User: The target is a YidB family protein from Pseudomonadota: MGLFDGLAGQMIGKILEQQGGTVGRLFAVAQDLVQQNGGLAGLLKKFQEAGFDEQVTSWLGDGENLPITQEQVLATIGQGPIADLAEKFGLSSEEISSGLAQWLPEAVNHLSENGKLID
The starting nanobody, numbered sequentially along its chain, is: QVQLQESGGGLVQPGGSLRLSCAASGSKRGINIMGWYRQTPGNQRELVATIMLERFTDYADSLKGRFTISRENAENTVYLQMNSLKPEDTAIYYCKYSYISLFGGSEEYWGQGTQVTVSS

This is the structural model for those sequences.
């Protein structure tokens, strides 16, 4: 019985088990991106420094989430890193930037309480 | 730890509708993916639909348009609305809960299954 193939391998294996489309791959992209930036707080700081502090604040708060566009995501993260993720996870750069633009507001809001990240 | 309670299965005539629900108790903080799979005798479980957060969904191609997965905001309860049911949809439907920590852990849980029977 193989109890363990390493943490990264085990995580990818579980995501792929759920794979029937885009959801699992987008989550894997988001996880990889979060890790590359030193956590979700580090990724959010990158958006704040790119000029999207109002959006980030809204996602952390209790009101409606302000949107962010796929173009703003691409500009913040960079065309190169987005292309690398696209190749690694078998998605297009558009699928990644659009998916992250939709994912970030809802995920940050879900992972926050009283204006702060809870995880 | 996470326990799943499925409901809503049963007997229905072709063309009818059913709504399955799956409530997760003991859930963990973080992002999860919930979904429905189905199984007929002698076959592997096949994907029906998955949902992450409130709106990131995947469907088996043949079921899109007839089946809709949803969940209520901030709750760990998912629903599968099944419309225009056909005899071929007869199966045991299983709820699946997948928790994936941003810090590297992951866990997977299955419900006990609920029988859906579409009789002609």
């Amino acid at each position: 019985m193989g109890l363990f193939d390493g943490l990264a391998g085990q995580m990818i294996g579980k995501i792929l088990e759920q794979q029937g489309g885009t959801v699992g791959r987008l989550f894997a992209v988001a996880q990889d991106l979060v890790q590359q930036n030193g956590g979700l707080a580090g990724l959010l700081k990158k958006f704040q420094e790119a000029g999207f502090d109002e959006q980030v604040t809204s996602w952390l708060g209790d009101g409606e989430n302000l949107p962010i566009t796929q173009e703003q995501v691409l500009a913040t993260i960079g065309q190169g890193p987005i292309a690398d993720l696209a190749e690694k996870f078998g998605l297009s750069s558009e699928e990644i930037s659009s998916g992250l633009a939709q994912w970030l507001p809802e995920a940050v809001n879900h992972l926050s309480e009283n204006g702060k990240l809870i995880d | 730890q996470v326990q799943l309670q499925e409901s809503g299965g049963g007997l229905v005539q072709p063309g009818g509708s059913l709504r399955l629900s799956c409530a997760a108790s003991g859930s963990k903080r973080g992002i999860n993916i919930m979904g429905w799979y189905r199984q007929t005798p002698g076959n592997q479980r096949e994907l029906v639909a998955t949902i992450m957060l409130e709106r990131f969904t995947d469907y088996a191609d043949s079921l899109k348009g007839r089946f809709t997965i949803s969940r209520e905001n901030a709750e760990n309860t998912v629903y599968l609305q099944m419309n225009s049911l056909k005899p071929e949809d007869t199966a045991i439907y299983y709820c699946k809960y997948s928790y994936i920590s941003l810090f590297g852990g992951s866990e997977e849980y299955w419900g006990q299954g609920t029988q859906v029977t579409v009789s002609s």

Advisor: All structures and outcomes here are computed predictions about the binding interface, not measurements.

User: The binder's Ile33 in CDR1 touches target Val23, and its Arg55 in CDR2 makes a salt bridge with target Glu106 and a hydrogen bond to the Gln102 backbone. Is predicted binding preserved with Ile33Trp and Arg55Asn?

Advisor: No, it's greatly reduced, and no reliable pose emerges. Tryptophan may crowd the interface, and asparagine cannot form the salt bridge, but either could be responsible. The starting design remains the template, the best so far on which each candidate is built.

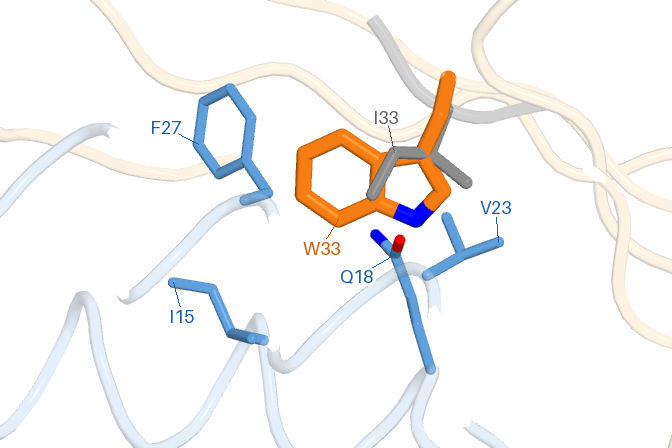
Ile33Trp laid onto the template's pose, with the old side chain gray, the new one orange, and target Ile15, Gln18, Val23 and Phe27 blue. Only one of the repeated predictions is pictured each time, with dashes for its possible hydrogen bonds; only those that persist from model to model count as bonds in the text.

User: Binder Leu53 rests against target Glu106, Ala107 and His110, while Ser106 in CDR3 grazes target Met11 and Lys14. Do Leu53Phe and Ser106Arg hold the target more firmly in the prediction?

Advisor: No, about as firmly, so the template stays. Phe53 adds target Trp103 and Arg106 hydrogen-bonds to target Gln31, but losses elsewhere, including binder Gly30's hydrogen bond to target His110, may offset this.

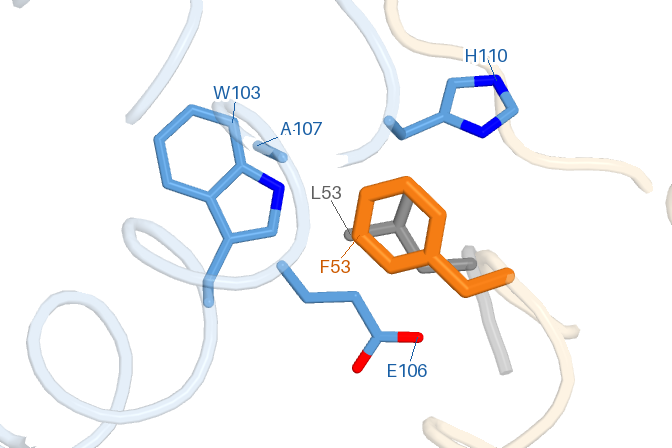
Leu53Phe beside target Trp103, Glu106, Ala107 and His110.

User: Binder Phe56 lies against target Leu26, Gln102 and Trp103. Describe the predicted binding consequence of Phe56Arg.

Advisor: Decline. It is large, with no dependable pose, and the substitution is dropped. A flexible, charged side chain probably replaces the ring poorly on this partly hydrophobic patch.

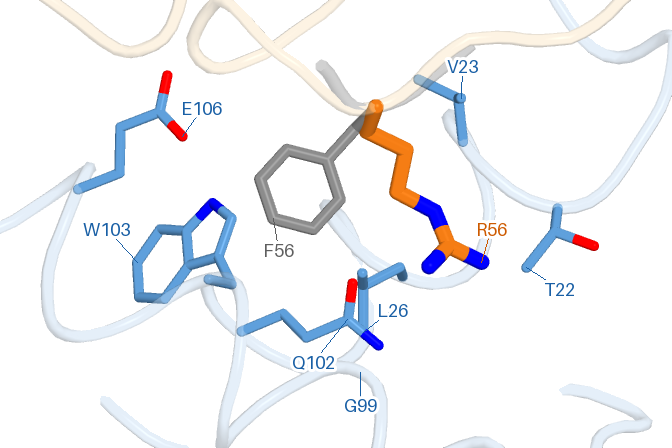
Phe56Arg laid onto the template's pose near target Leu26, Gln102 and Trp103.

User: Do Arg55Phe and Phe56Asn preserve modelled binding, given the binder's salt bridge to target Glu106 and its ring against target Trp103?

Advisor: No, it's sharply reduced, and the complex is uncertain. Moving the ring one position along gives up both the charge and the original packing, whose costs can't be separated here. Neither substitution is kept.

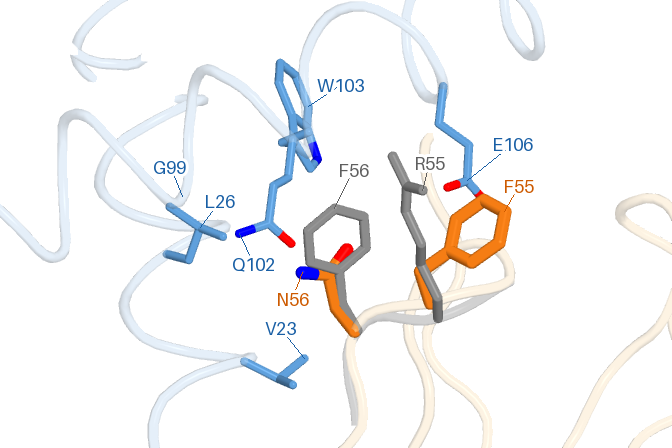
Arg55Phe and Phe56Asn laid onto the template's pose near target Gln102, Trp103 and Glu106.

User: Binder Thr57 only brushes target Val23, and Ile100 in CDR3 meets target Ile15 and Phe27. I'm curious whether Thr57Ile with Ile100Leu is predicted to bind more firmly.

Advisor: Yes, more firmly, and this becomes the template. Ile57 still only brushes Val23, while Leu100 keeps Phe27 and loses Ile15. These contacts don't explain the gain, and neither substitution can take sole credit.

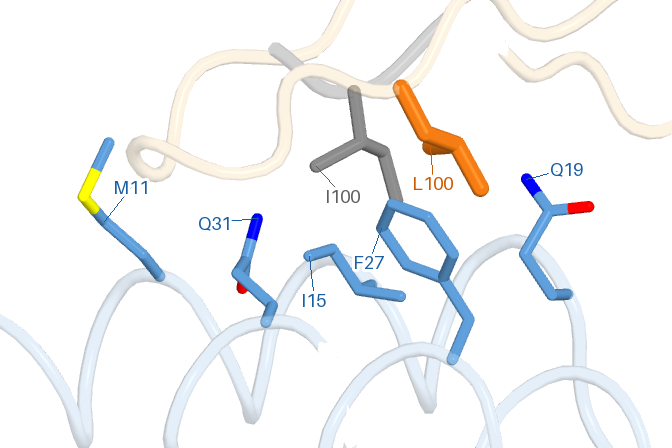
Ile100Leu near target Ile15 and Phe27.

User: Binder Ile31 nestles among target Phe27, Ala107 and Leu111. What is the computed effect of Ile31Met?

Advisor: None. Met31 keeps Phe27 and Leu111 and trades Ala107 for target Trp103, suggesting that this hydrophobic site accepts either shape. The template retains isoleucine.

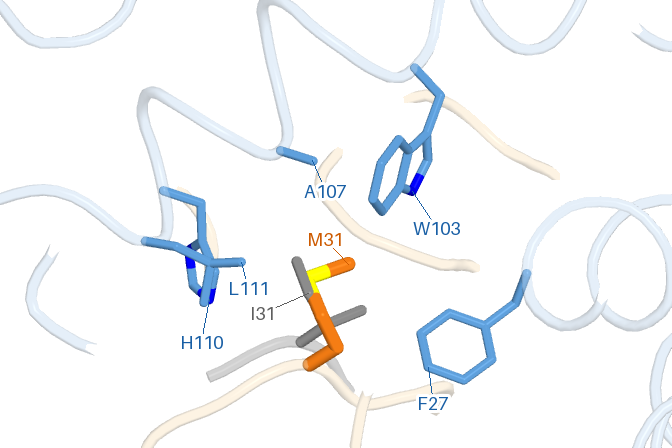
Ile31Met among target Phe27, Trp103, Ala107 and Leu111.

User: Binder Asp58 sits against target Gly21, Thr22 and Val23, hydrogen-bonding to the backbone of the last two. Is predicted binding preserved with Asp58Thr plus Phe56Trp, which replaces the ring beside target Leu26, Gln102 and Trp103?

Advisor: No, it's reduced, and both are discarded. Trp56 loses Leu26 but reaches target Val23 and Glu106. Thr58 hydrogen-bonds to the target's Gln19 backbone instead. Losing aspartate's hold is a plausible cause, though the larger ring may contribute.

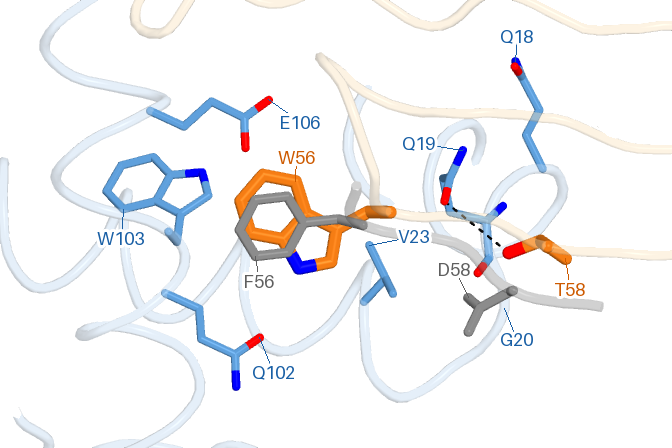
Phe56Trp and Asp58Thr near target Gln19, Val23, Trp103 and Glu106.

User: Binder Ile57 skims target Val23, and Asp58 grips the target backbone there. Would Ile57Tyr with Asp58Ile bind more firmly in the model?

Advisor: No, far less firmly, with no trustworthy pose, so the template stands. Isoleucine's side chain cannot accept hydrogen bonds, which may explain this, but the tyrosine's role is unresolved.

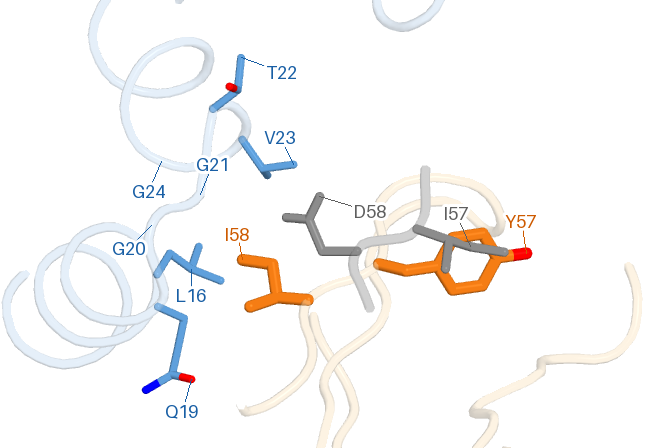
Ile57Tyr and Asp58Ile near target Gly21, Thr22, Val23 and Gly24.

User: Binder Phe56 contacts target Leu26, Gln102 and Trp103, and Gly105 hardly reaches target Met11. What verdict describes the predicted effect of Phe56Tyr with Gly105Ala?

Advisor: None. Tyr56 stays on Trp103, touches target Val23, and hydrogen-bonds to target Glu106 and the Gln102 backbone, while Ala105 makes no lasting contact. Keeping a similar ring seems sufficient, but the new bonds bring no net gain, and the template is unchanged.

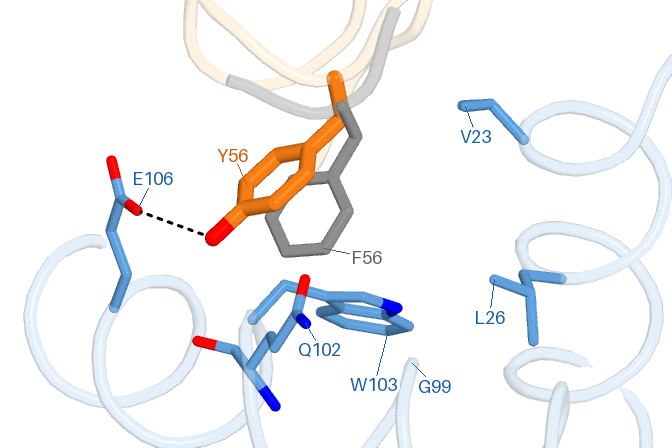
Phe56Tyr beside target Val23, Gln102, Trp103 and Glu106.

User: Binder Met52 touches target Val23 and Phe27, and Ser98 hydrogen-bonds to target Gln19. Is computed binding preserved with Met52Leu and Ser98Thr?

Advisor: No, it's much reduced, without a credible pose, and neither is adopted. Both substitutions look conservative, but each introduces a branch that might not fit a tight space.

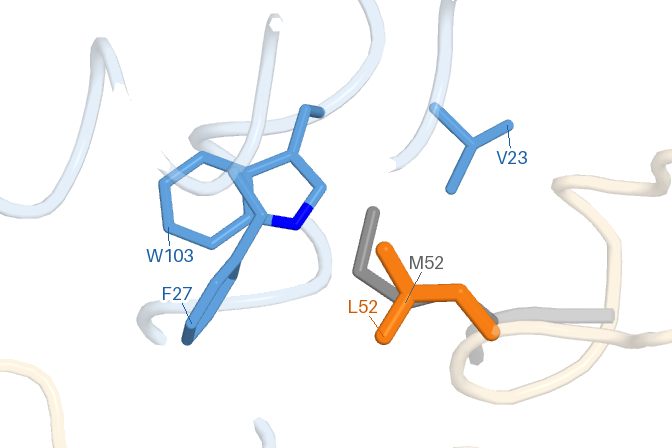
Met52Leu near target Val23, Phe27 and Trp103.

User: Does Asp58Met alone, replacing the binder's link to the backbone of target Thr22 and Val23, give firmer predicted binding?

Advisor: No, much weaker, and no pose is convincing. The template keeps aspartate. Its carboxylate probably caps the exposed backbone NH groups where a target helix begins, a job that methionine, isoleucine and threonine would all do less well.

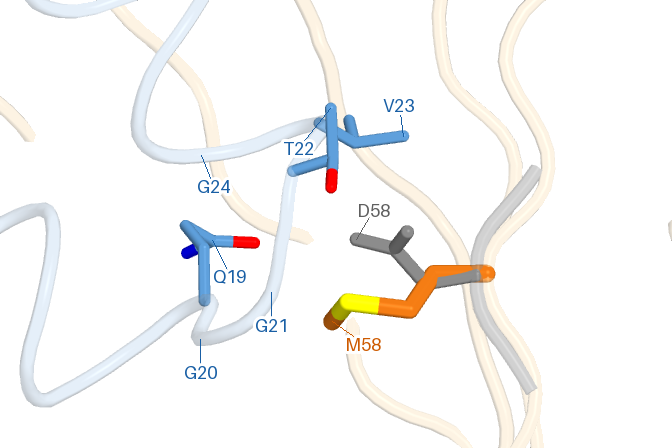
Asp58Met laid onto the template's pose near target Gly21, Thr22, Val23 and Gly24.

User: Give a verdict on the modelled effect of Met52Phe, at the binder position touching target Val23 and Phe27.

Advisor: Decline. It is steep, so methionine stays. Phe52 keeps both partners and adds target Trp103, yet binder Phe56 loses target Leu26 and binder Tyr37 loses its hydrogen bond to the target's Gln18 backbone. The site may need methionine's slender, flexible chain.

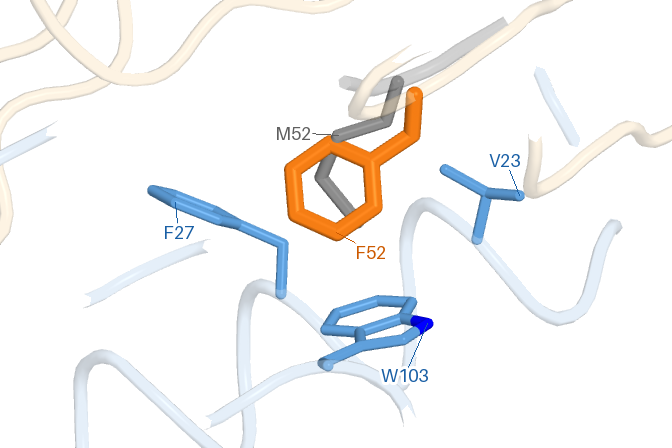
Met52Phe beside target Val23, Phe27 and Trp103.

User: Binder Leu100 shares target Phe27 with Met52, which also touches target Val23. Is predicted binding preserved when Met52Phe is combined with Leu100Phe?

Advisor: No, it's heavily reduced, and the pair is rejected. The pose shifts: Phe52 lies on target Phe27 and Trp103, while Phe100 moves to target Met11, Lys14, Ile15 and Gln18. Since Phe52 alone is already costly, this says little about Phe100.

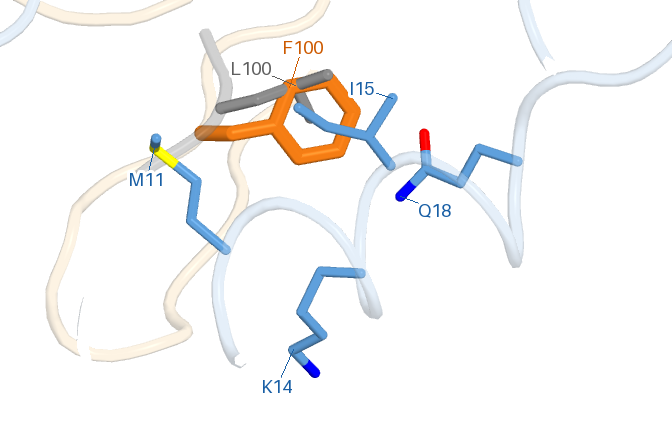
Leu100Phe near target Met11, Lys14, Ile15 and Gln18, with the old binder laid onto the new pose.

User: I'd like to know whether Phe56Lys, replacing the binder's ring against target Leu26, Gln102 and Trp103, is expected to bind more firmly.

Advisor: No, far less firmly, with no settled pose, so phenylalanine remains. As with arginine, a positive charge apparently can't make up for the ring, even with target Glu106 nearby.

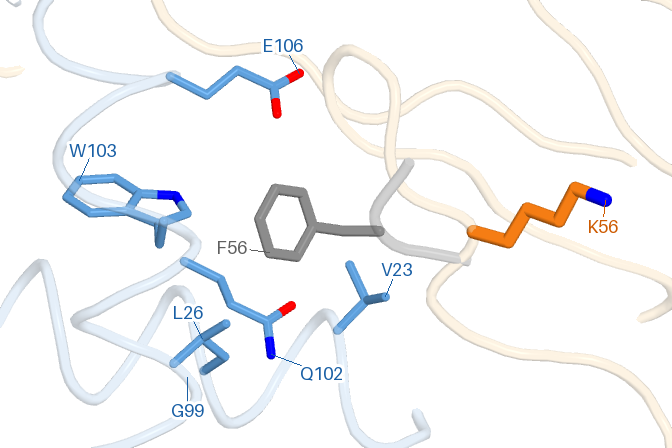
Phe56Lys laid onto the template's pose near target Gln102, Trp103 and Glu106.

User: Binder Ser101 hydrogen-bonds through its backbone to target Gln31. Sum up the predicted effect of Ser101Gly.

Advisor: None. Gly101 has no persistent contact and the pose shifts, but binder Ile33 and Ser98 now meet target Phe27, which may compensate. Serine stays in the template.

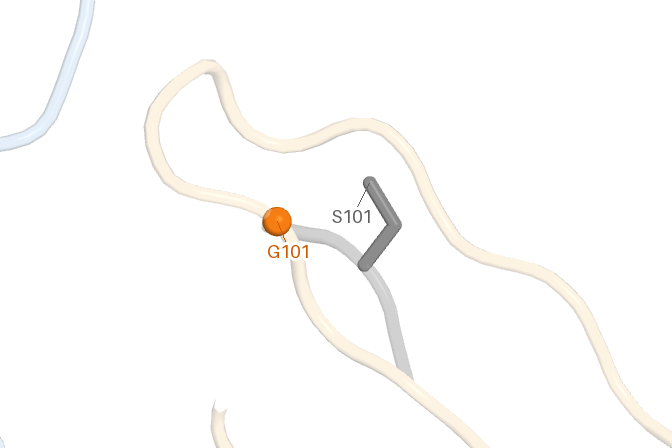
Ser101Gly, with no target residue close enough to be drawn.

User: Binder Gly104 lightly touches target Met11, Gln31 and Gln35. Is modelled binding preserved with Gly104Thr plus Phe56Tyr, at the ring beside target Leu26, Gln102 and Trp103?

Advisor: No, it's greatly reduced, and neither carries forward. Tyr56 meets Trp103 and hydrogen-bonds to the Gln102 backbone. Thr104 makes no stable contact, and binder Leu102 loses its backbone hydrogen bond to Gln35. Since Tyr56 is tolerated alongside Ala105, the likelier cause is threonine distorting a loop that needs glycine.

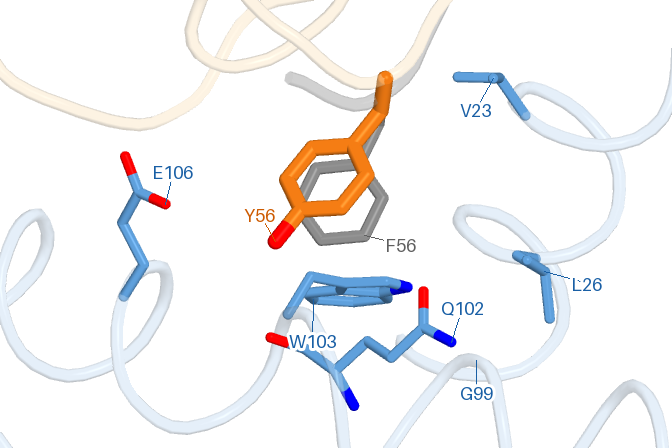
Phe56Tyr near target Gln102 and Trp103.

User: Does Ser101Arg, where the binder's backbone bonds to target Gln31, make predicted binding firmer?

Advisor: Yes, firmer, and it becomes the template. Arg101 keeps that bond without adding a contact of its own. Elsewhere, binder Arg29 gains a hydrogen bond to the target's Asn109 backbone and binder Ile31 reaches target Trp103, while other contacts lapse. The benefit may be indirect.

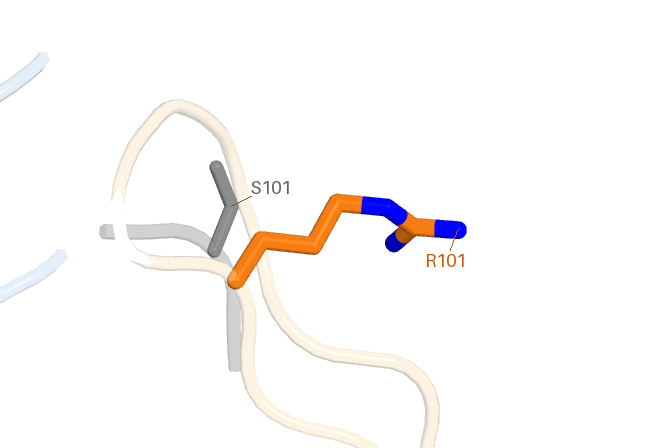
Ser101Arg, with no target residue near enough to be shown.

User: Binder Phe103 rests on target Val34 and Gly39. What does Phe103Leu do to computed binding?

Advisor: Nothing. Leu103 keeps Val34 and exchanges Gly39 for target Gln35, so a hydrophobic side chain without a ring appears adequate here. The template keeps phenylalanine.

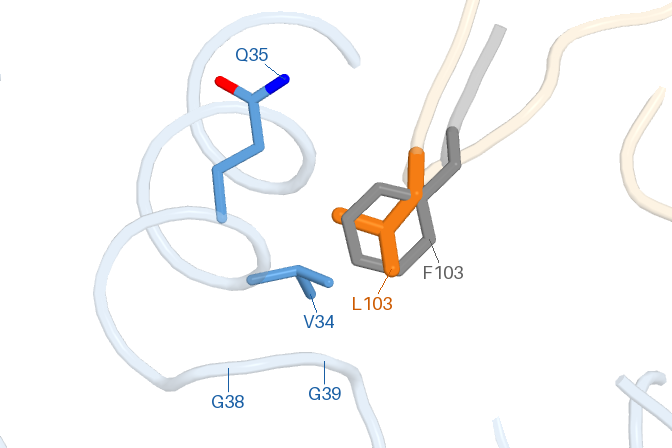
Phe103Leu near target Val34, Gln35 and Gly39.

User: Binder Ile33 now lies against target Gln19, and Gly105 grazes target Met11. Is predicted binding preserved with Ile33Leu and Gly105Pro?

Advisor: Preserved and improved, so both join the template. Leu33 only brushes target Leu16, and Pro105 has no consistent contact. However, binder Phe56 gains target Val23 and Glu106, and binder Asp58 adds a hydrogen bond to the target's Gly24 backbone. Proline may stiffen CDR3, or leucine may let CDR2 settle closer, but their effects aren't separated.

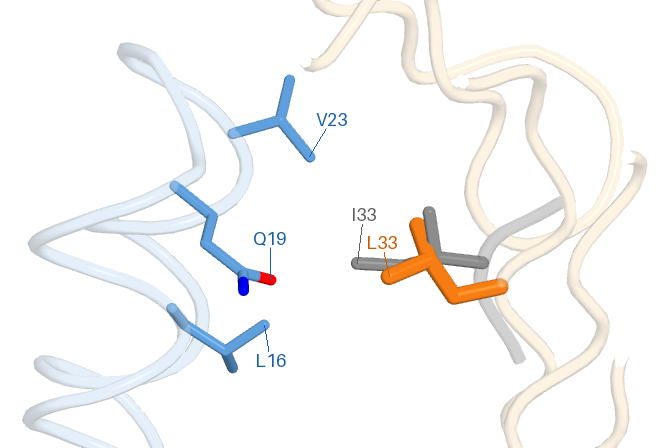
Ile33Leu near target Leu16, Gln19 and Val23.

User: Which design is best overall, and what does this target want from a binder?

Advisor: That last candidate is best, carrying Ile33Leu, Thr57Ile, Ile100Leu, Ser101Arg and Gly105Pro. Its interface is confidently modelled, and its predicted binding is far better than the starting design's.
Its sequence is: QVQLQESGGGLVQPGGSLRLSCAASGSKRGINLMGWYRQTPGNQRELVATIMLERFIDYADSLKGRFTISRENAENTVYLQMNSLKPEDTAIYYCKYSYLRLFGPSEEYWGQGTQVTVSS

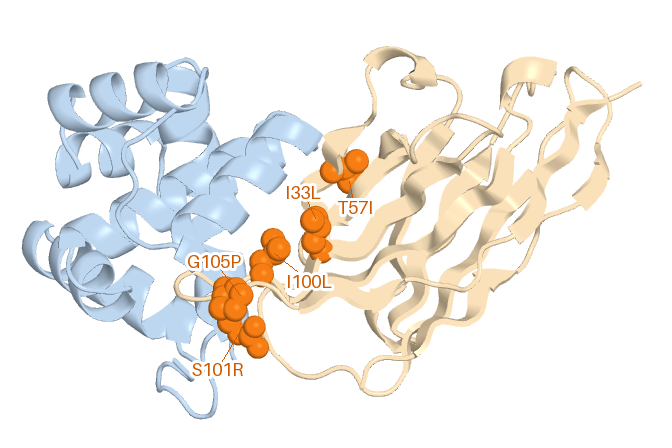
The whole final complex, with the target pale blue, the binder pale orange, and the side chains that differ from the start as orange spheres.

The predictions favor hydrophobic cover for the target's helical face around Val23, Phe27, Trp103 and Leu111. On the binder, that means flexible Met52, isoleucine or methionine at 31, phenylalanine or tyrosine at 56, and Leu53, Leu100 and Leu102. Phenylalanine or leucine at 103 extends the cover to target Val34.

Among polar contacts, they favor binder Asp58 against the target backbone from Gly21 to Gly24. Binder Arg55, paired with target Glu106, also seems worth keeping, though it is never changed alone. The gains come from substitutions that add little direct contact, apparently refining the fit around these anchors.

They argue against a positive charge at binder position 56, phenylalanine at 52, replacing Asp58 and, less certainly, threonine in place of Gly104.